The binder covers a surface made of helical side chains and neighboring loops, where leucines and tyrosines lie among charged residues. This surface belongs to the target, an integration host factor-like helix-two turn-helix domain-containing protein from an Actinomycetes bacterium.

Target sequence: MSPALLTELRHEIASLCRQIASGQRSFVSLISLSESSRTAAESYVYVVKALEAEPRIGKVRARRIMTDIGIAERCNIGSLTAHQVEQLKAALHS

Starting binder, an 81-residue minibinder: MFEEDVEKIEKSFSVFLAKNIKLKNANGGELSPKDMKEYDKDMKKFKKRVDKLIKKYPDEREDAEELWDLMQYLPKKTIFN

Computed backbone of the complex, before any changes:
Amino acid sequence: MSPALLTELRHEIASLCRQIASGQRSFVSLISLSESSRTAAESYVYVVKALEAEPRIGKVRARRIMTDIGIAERCNIGSLTAHQVEQLKAALHS
Amino acid sequence: MFEEDVEKIEKSFSVFLAKNIKLKNANGGELSPKDMKEYDKDMKKFKKRVDKLIKKYPDEREDAEELWDLMQYLPKKTIFN
């Protein structure tokens, strides 16, 4: 068994957030993936962490969006309902 | 440093995970009641280590909480699958 599973998963989450911050990926593209299409990192990253990585969002606006929708701070991407995904997309469209 | 302390936890957890995967495989795909008791005891110790990490590095609280959530996820996928 690979002794580095936890390390690898943490590295992949950090890399994902850097990709969003650089514009290589978007938060909307991440939440639009189907469950079968997501990696473990894409499923287990916190919604707020991925959202705040967006250059035009940041920490304050990300938390305001989460509060307005009612998404818990430790909610991960894989736990979002279809309705919550729609609410997040609507909030970011403005 | 936060990442140095995280690395220590990660290394200890990797040994712990490997041990319990071997124990599960040796017992027909499930931990015995005795081994499950030790597993729970060790997970409580890991929680205390993460709590100390948060106390030592309060600005890193979110990353430490994420570490703990992943430490709960991996056994579900490798031991209790």
């Amino acid at each position: 068994m690979s002794p580095a599973l936890l390390t690898e998963l943490r590295h992949e989450i950090a890399s994902l957030c850097r990709q969003i911050a650089s514009g290589q990926r978007s938060f909307v593209s991440l939440i639009s993936l189907s469950e079968s299409s997501r990696t473990a990192a894409e499923s287990y990253v916190y919604v707020v962490k991925a959202l705040e990585a967006e250059p035009r969002i940041g920490k304050v606006r990300a938390r305001r969006i989460m509060t307005d929708i009612g998404i818990a701070e430790r909610c991960n991407i894989g736990s979002l309902t279809a309705h919550q995904v729609e609410q997040l997309k609507a909030a970011l469209h403005s | 440093m936060f990442e140095e302390d995280v690395e220590k936890i990660e290394k200890s957890f990797s040994v712990f995970l490997a041990k319990n995967i071997k124990l599960k495989n040796a017992n027909g795909g499930e931990l015995s009641p005795k081994d499950m008791k030790e597993y729970d005891k060790d997970m409580k110790k890991f929680k205390k280590r993460v709590d100390k990490l948060i106390k030592k590095y309060p600005d890193e609280r979110e990353d430490a909480e994420e570490l703990w959530d992943l430490m709960q996820y991996l056994p579900k996928k490798t031991i209790f699958n």

All structures here are modelled, and the effect of each mutation is inferred by computation rather than measured. Each variant is made from, and compared with, the best design so far, called the parent. Mutations are always in the binder, which meets the target with its first and third helices.

Does Leu70→Tyr weaken the interaction with the target?

Prediction: Yes, it weakens greatly. From the third helix, Leu70 packs against the target's Leu6, Leu9, Arg10, Ile13 and Tyr44. Tyrosine loses Leu6, and the binder's Ser14 and Ile21 lose their hold on the target's N-terminus. The ring may be too bulky here.

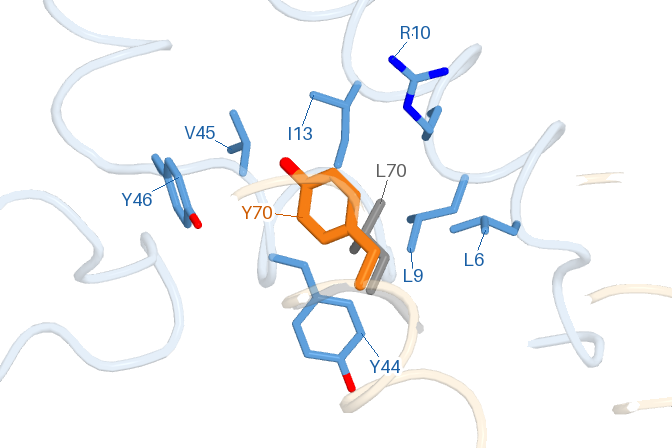
Leu70→Tyr near the target's Leu6, Leu9, Ile13 and Tyr44, with the old side chain gray, the new one orange and target residues blue. The close-ups each come from a single predicted structure, whose polar contacts are dashed; the discussion ignores those that don't recur across predictions.

Does the Leu70→Ile variant gain or lose affinity relative to the parent?

Prediction: It loses much affinity. Isoleucine misses the target's Tyr44, and the backbone of binder Glu65 loses its hydrogen bond to target Tyr46. Isoleucine is as hydrophobic as leucine but branches nearer the backbone, so shape seems to matter.

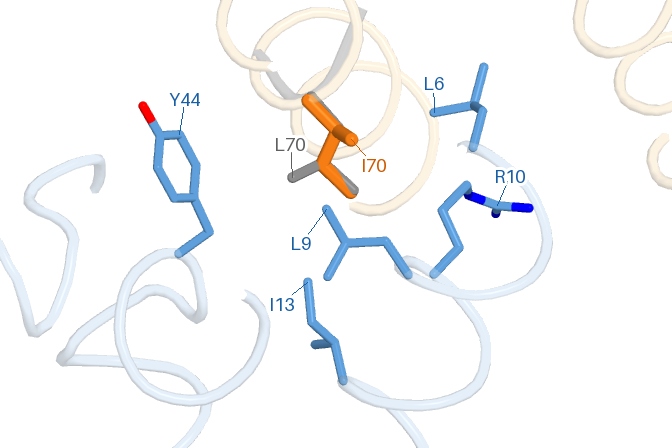
Leu70→Ile with the target's Leu6, Leu9, Arg10, Ile13 and Tyr44.

What happens to binding when the binder carries Glu10→Trp?

Prediction: Binding probably deteriorates sharply. Glu10, in the first helix, lies against the target's Leu6 and Thr7, hydrogen-bonds to Thr7 and forms a salt bridge with Arg10. Tryptophan cannot supply that charge pairing, and the variant has no reliable modelled position on the target.

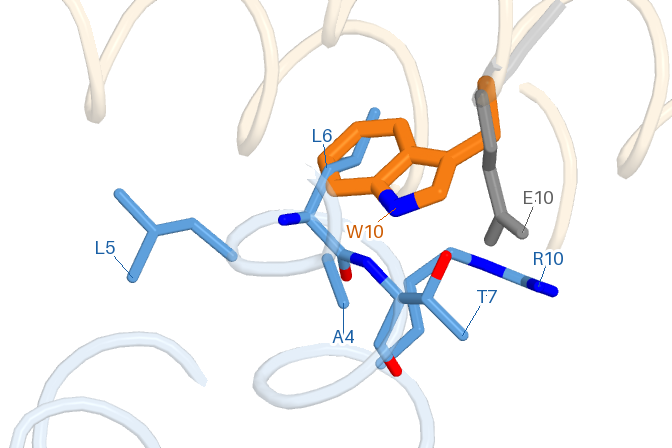
Glu10→Trp, laid onto the parent's pose, near the target's Leu6, Thr7 and Arg10.

How does predicted affinity change with Glu10→Phe?

Prediction: It falls steeply. The ring touches the target's Leu6, Thr7 and Arg10, but the hydrogen bond and salt bridge are gone, as is the bridge from binder Glu62 to target Arg63. Nonpolar contact apparently cannot replace this glutamate's polar bonds.

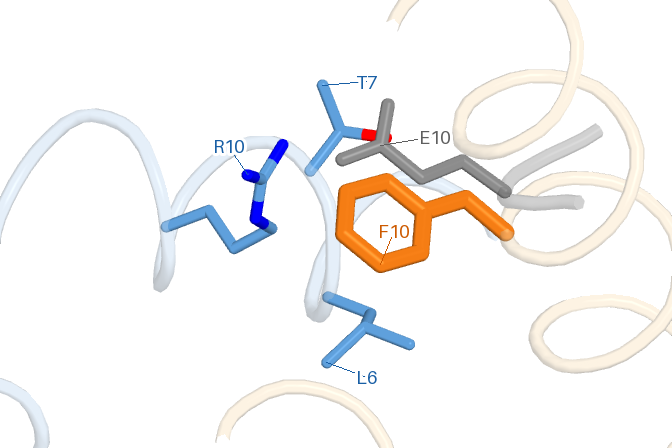
Glu10→Phe with the target's Leu6, Thr7 and Arg10.

Do Glu10→His, Met71→Val and Leu74→Ala together weaken the interaction?

Prediction: Yes, severely, and the binder cannot be placed with confidence. In the parent's third helix, Met71 and Leu74 cover the target's Leu6, and Leu74 also reaches Leu5. Shortening both probably thins that cover while histidine removes the acid facing target Arg10, but the effects cannot be separated.

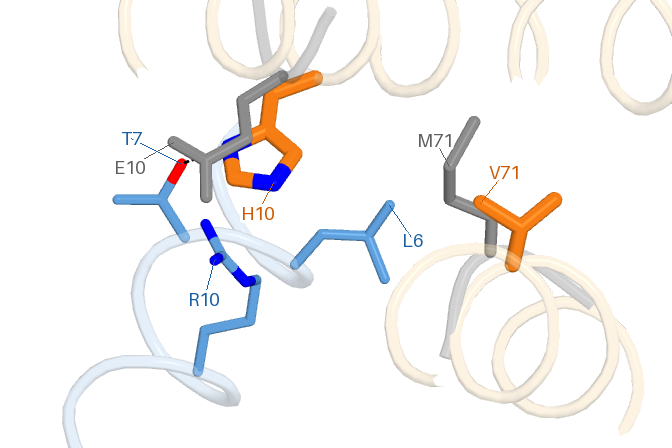
Glu10→His and Met71→Val with the target's Leu6, Thr7 and Arg10.

Is affinity gained or lost with Glu10→Val, Leu70→Phe and Leu74→Tyr?

Prediction: Much is lost, and no dependable complex emerges. Valine cannot pair with the target's Arg10, and rings replace leucines that fitted around its Leu6. Lost charge, crowding or both could be responsible.

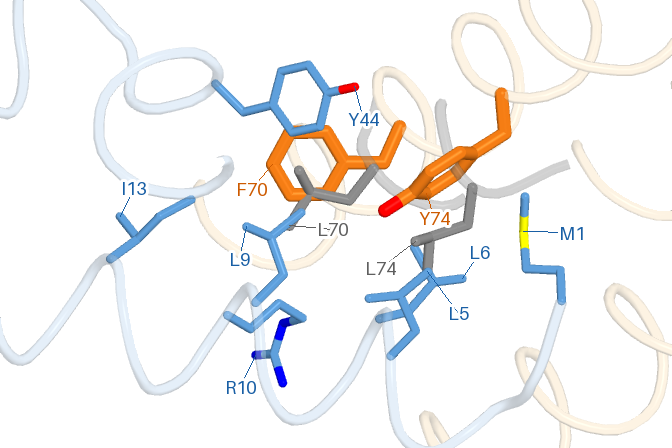
Leu70→Phe and Leu74→Tyr near the target's Leu5, Leu6, Leu9 and Tyr44.

What do Asp69→Glu, Leu70→Glu and Tyr73→Lys do to binding?

Prediction: Binding probably becomes far poorer, and the docking is uncertain. In the parent's third helix, Asp69 bonds to the target's Tyr46 and Arg74, while Tyr73 rests on its Leu9, Ala40 and Tyr44. Charges at binder positions 70 and 73 would face a largely nonpolar patch, a plausible cost, though no mutation is isolated.

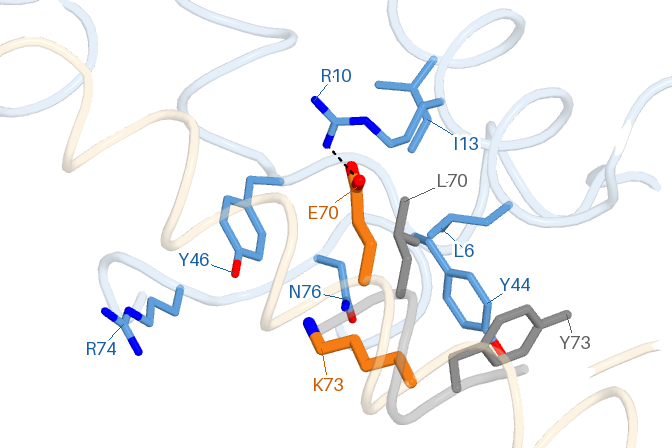
Leu70→Glu and Tyr73→Lys near the target's Leu6, Ile13, Tyr44 and Tyr46.

What change in predicted affinity follows Glu65→Leu?

Prediction: Affinity rises, and this variant becomes the parent. Like the glutamate, this third-helix leucine lies against the target's Arg74 and hydrogen-bonds through its backbone to Tyr46. Elsewhere, binder Leu74 gains target Leu9, while some other packing is lost. The contacts do not clearly explain the gain, though a nonpolar side chain may suit the hydrocarbon stem of the arginine.

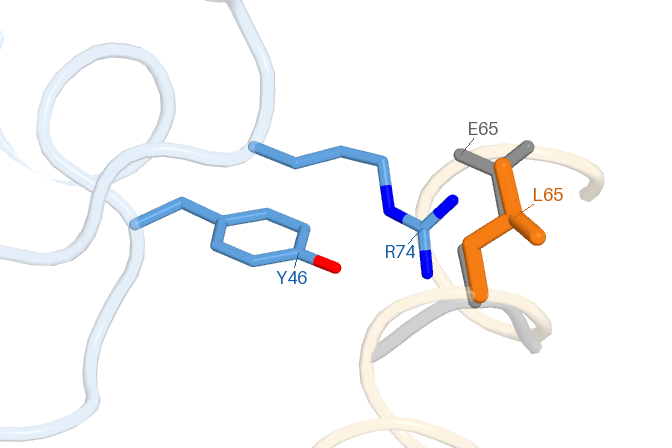
Glu65→Leu with the target's Tyr46 and Arg74.

Is the interaction weakened by Glu66→Tyr with Tyr73→Met?

Prediction: Yes, greatly. In the third helix, Tyr66 gains the target's Ile13 and hydrogen bonds to the backbone of its Tyr44 and Tyr46, but gives up the glutamate's salt bridge to Lys49. Met73 keeps target Tyr44 and loses Leu9, and binder Glu3 parts from target Arg10. The new bonds apparently do not cover the losses, and either mutation could be responsible.

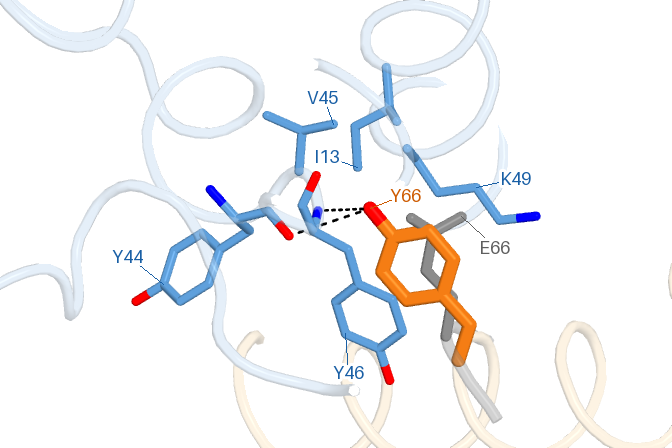
Glu66→Tyr with the target's Ile13, Tyr44, Tyr46 and Lys49.

Does the Leu65→Phe variant gain or lose affinity?

Prediction: Neither; affinity is about the same, and Leu65 stays. Phenylalanine keeps the target's Arg74 and adds packing on Tyr46, but the backbones of binder residues 65 and 66 no longer hydrogen-bond to that tyrosine. These changes may cancel out.

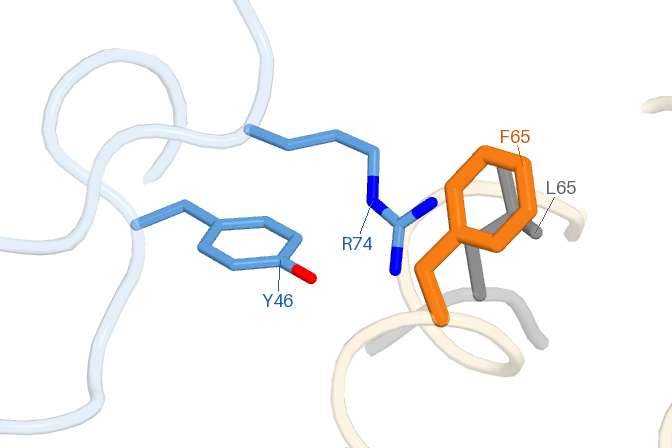
Leu65→Phe with the target's Tyr46 and Arg74.

What happens to binding with Asp69→Glu alone?

Prediction: Binding probably deteriorates. Aspartate hydrogen-bonds to the target's Tyr46 and forms a salt bridge with Arg74, whereas glutamate merely rests against Tyr46. The charge is unchanged, so the extra methylene likely carries the carboxylate out of position.

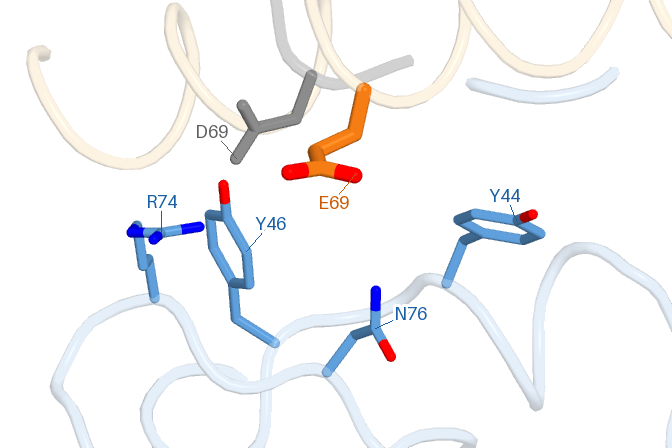
Asp69→Glu near the target's Tyr46 and Arg74.

How does predicted affinity respond to Glu66→Gln, Leu70→Asn and Thr78→Tyr?

Prediction: It rises, and all three mutations pass into the new parent. Gln66 trades the salt bridge to the target's Lys49 for packing on Ile13 and hydrogen bonds to the backbone of Tyr44 and Tyr46, which its amide is well suited to donate. Farther along the third helix, Tyr78 packs against target Leu5, which threonine only grazed. Asn70 retains only target Leu9. It may be tolerated because it branches like leucine, or its cost may be offset by the other mutations. None can be credited alone.

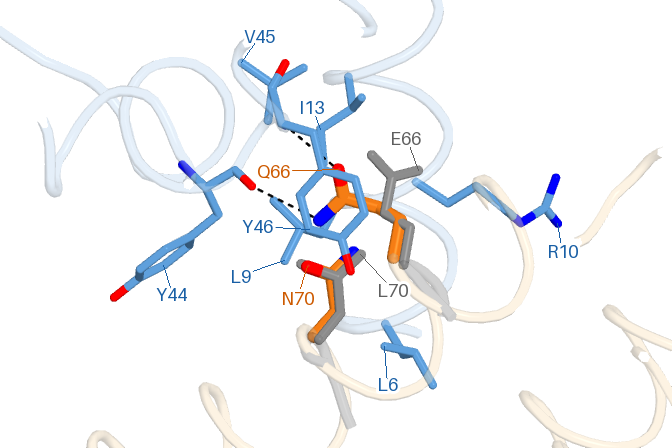
Glu66→Gln and Leu70→Asn near the target's Leu9, Ile13, Tyr44 and Tyr46.

Do Arg61→Met, Glu62→Leu and Gln66→Asp weaken the interaction?

Prediction: Yes, it weakens. Within the third helix, Leu62 exchanges a salt bridge to the target's Arg63 for packing on Tyr46, Lys49 and Glu73. Met61 loses the arginine's bridge to target Glu73, and the shorter Asp66 loses Ile13 and the side-chain hydrogen bonds to the target's backbone. Together, the losses seem to outweigh the new packing.

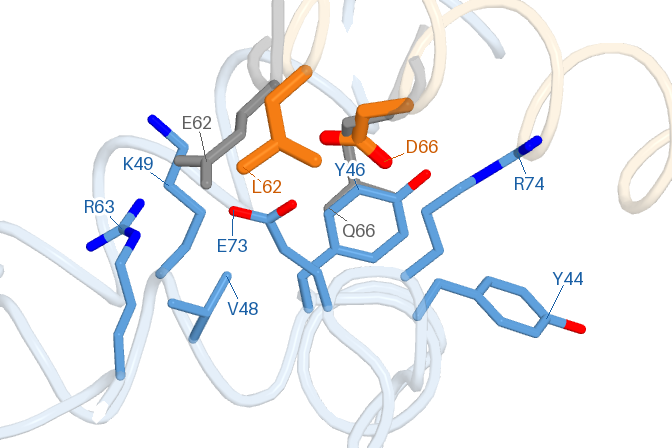
Glu62→Leu and Gln66→Asp near the target's Tyr44, Tyr46, Lys49 and Glu73.

Does a variant with Leu65→Val, Leu67→Arg and Met71→Leu gain or lose affinity?

Prediction: It loses a great deal, and no trustworthy binding arrangement is found. In the parent, Leu65 touches the target's Tyr46 and Arg74, while Leu67 and Met71 enclose its Leu6. Arginine would bring a charge to that leucine, and valine favors helices less than leucine does, but the cause remains unresolved.

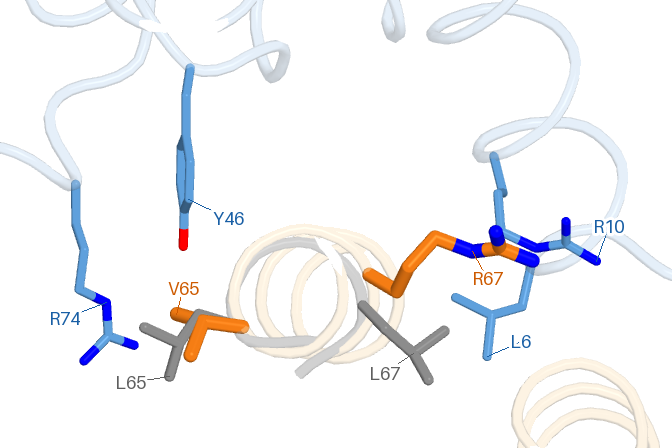
Leu65→Val and Leu67→Arg, laid onto the parent's pose, with the target's Leu6, Arg10, Tyr46 and Arg74.

What becomes of binding with Val6→Tyr and Glu62→Met?

Prediction: It probably worsens. In the first helix, Tyr6 lies against the target's Arg10 as valine did. Met62 packs on target Tyr46 and Glu73, removing both a salt bridge to Arg63 and an unfavorable approach to Glu52. These contacts leave the decline unexplained.

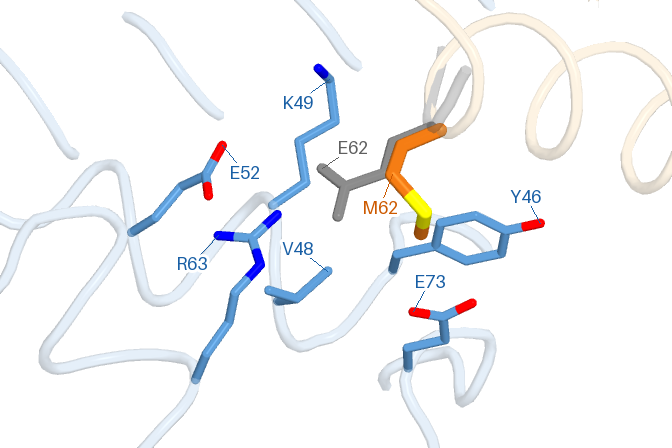
Glu62→Met near the target's Tyr46, Glu52, Arg63 and Glu73.

What is the change in predicted affinity with Ala18→Ser and Glu62→Ile?

Prediction: Affinity rises, and both mutations are kept. Ser18, in the first helix, only brushes the target's Ser2 and Pro3, much as alanine brushed Ser2. Ile62 gives up the bridge to target Arg63, escapes the like charge of Glu52 and packs against Tyr46, Lys49 and Glu73. That packing may help, but leucine reached the same residues in a poorer variant, and isoleucine is not tested alone.

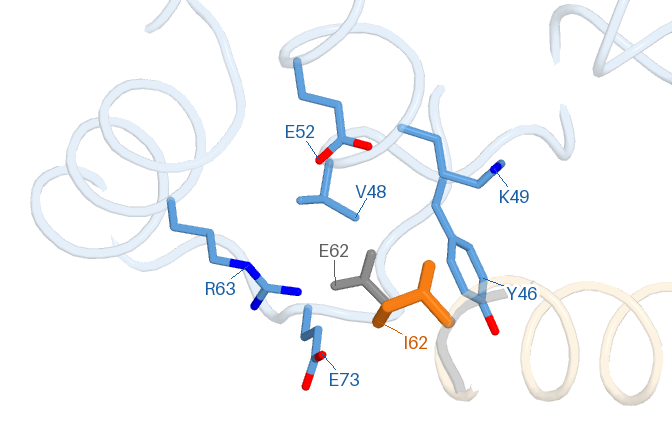
Glu62→Ile near the target's Tyr46, Lys49, Glu52, Arg63 and Glu73.

This variant is the best design overall, and is predicted to bind far better than the starting binder, with a confidently modelled interface. It carries Ala18→Ser, Glu62→Ile, Glu65→Leu, Glu66→Gln, Leu70→Asn and Thr78→Tyr.

Final binder: MFEEDVEKIEKSFSVFLSKNIKLKNANGGELSPKDMKEYDKDMKKFKKRVDKLIKKYPDERIDALQLWDNMQYLPKKYIFN

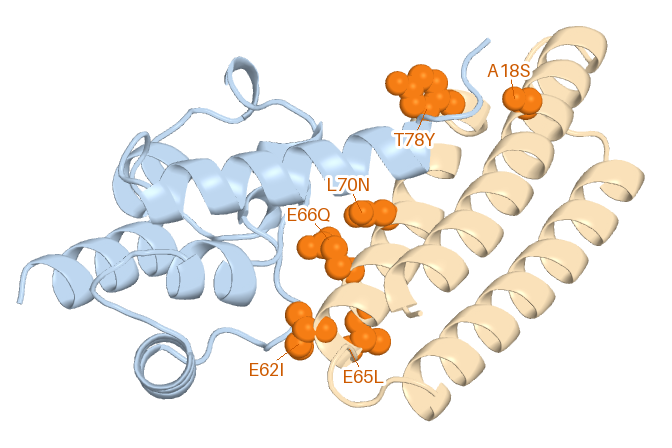
The whole final complex, with the target pale blue, the binder pale orange and side chains that differ from the start as orange spheres.

What does this target want from a binder?

Along the target's N-terminal helix, the predictions favor glutamate at binder position 10, bonded to target Thr7 and Arg10, and a nonpolar cover over target Leu5 and Leu6. The best design supplies that cover with Phe13, Leu67, Met71, Leu74 and Tyr78, while its Tyr73 meets target Tyr44.

Around the target's Tyr46 loop, they favor a short acid, Asp69, and leucine or phenylalanine at binder position 65. Gln66, bonded to the target's backbone, and Ile62 also belong to improved variants, though only alongside other mutations. Nearby, binder Arg61 and Asp63 pair with target Glu73 and Lys49.

The predictions disfavor aromatic rings at binder position 10, a longer acid at 69, and tyrosine or isoleucine at 70, where leucine and, in combination, asparagine are accommodated. More tentatively, they argue against putting charges into the nonpolar cover or shortening its side chains.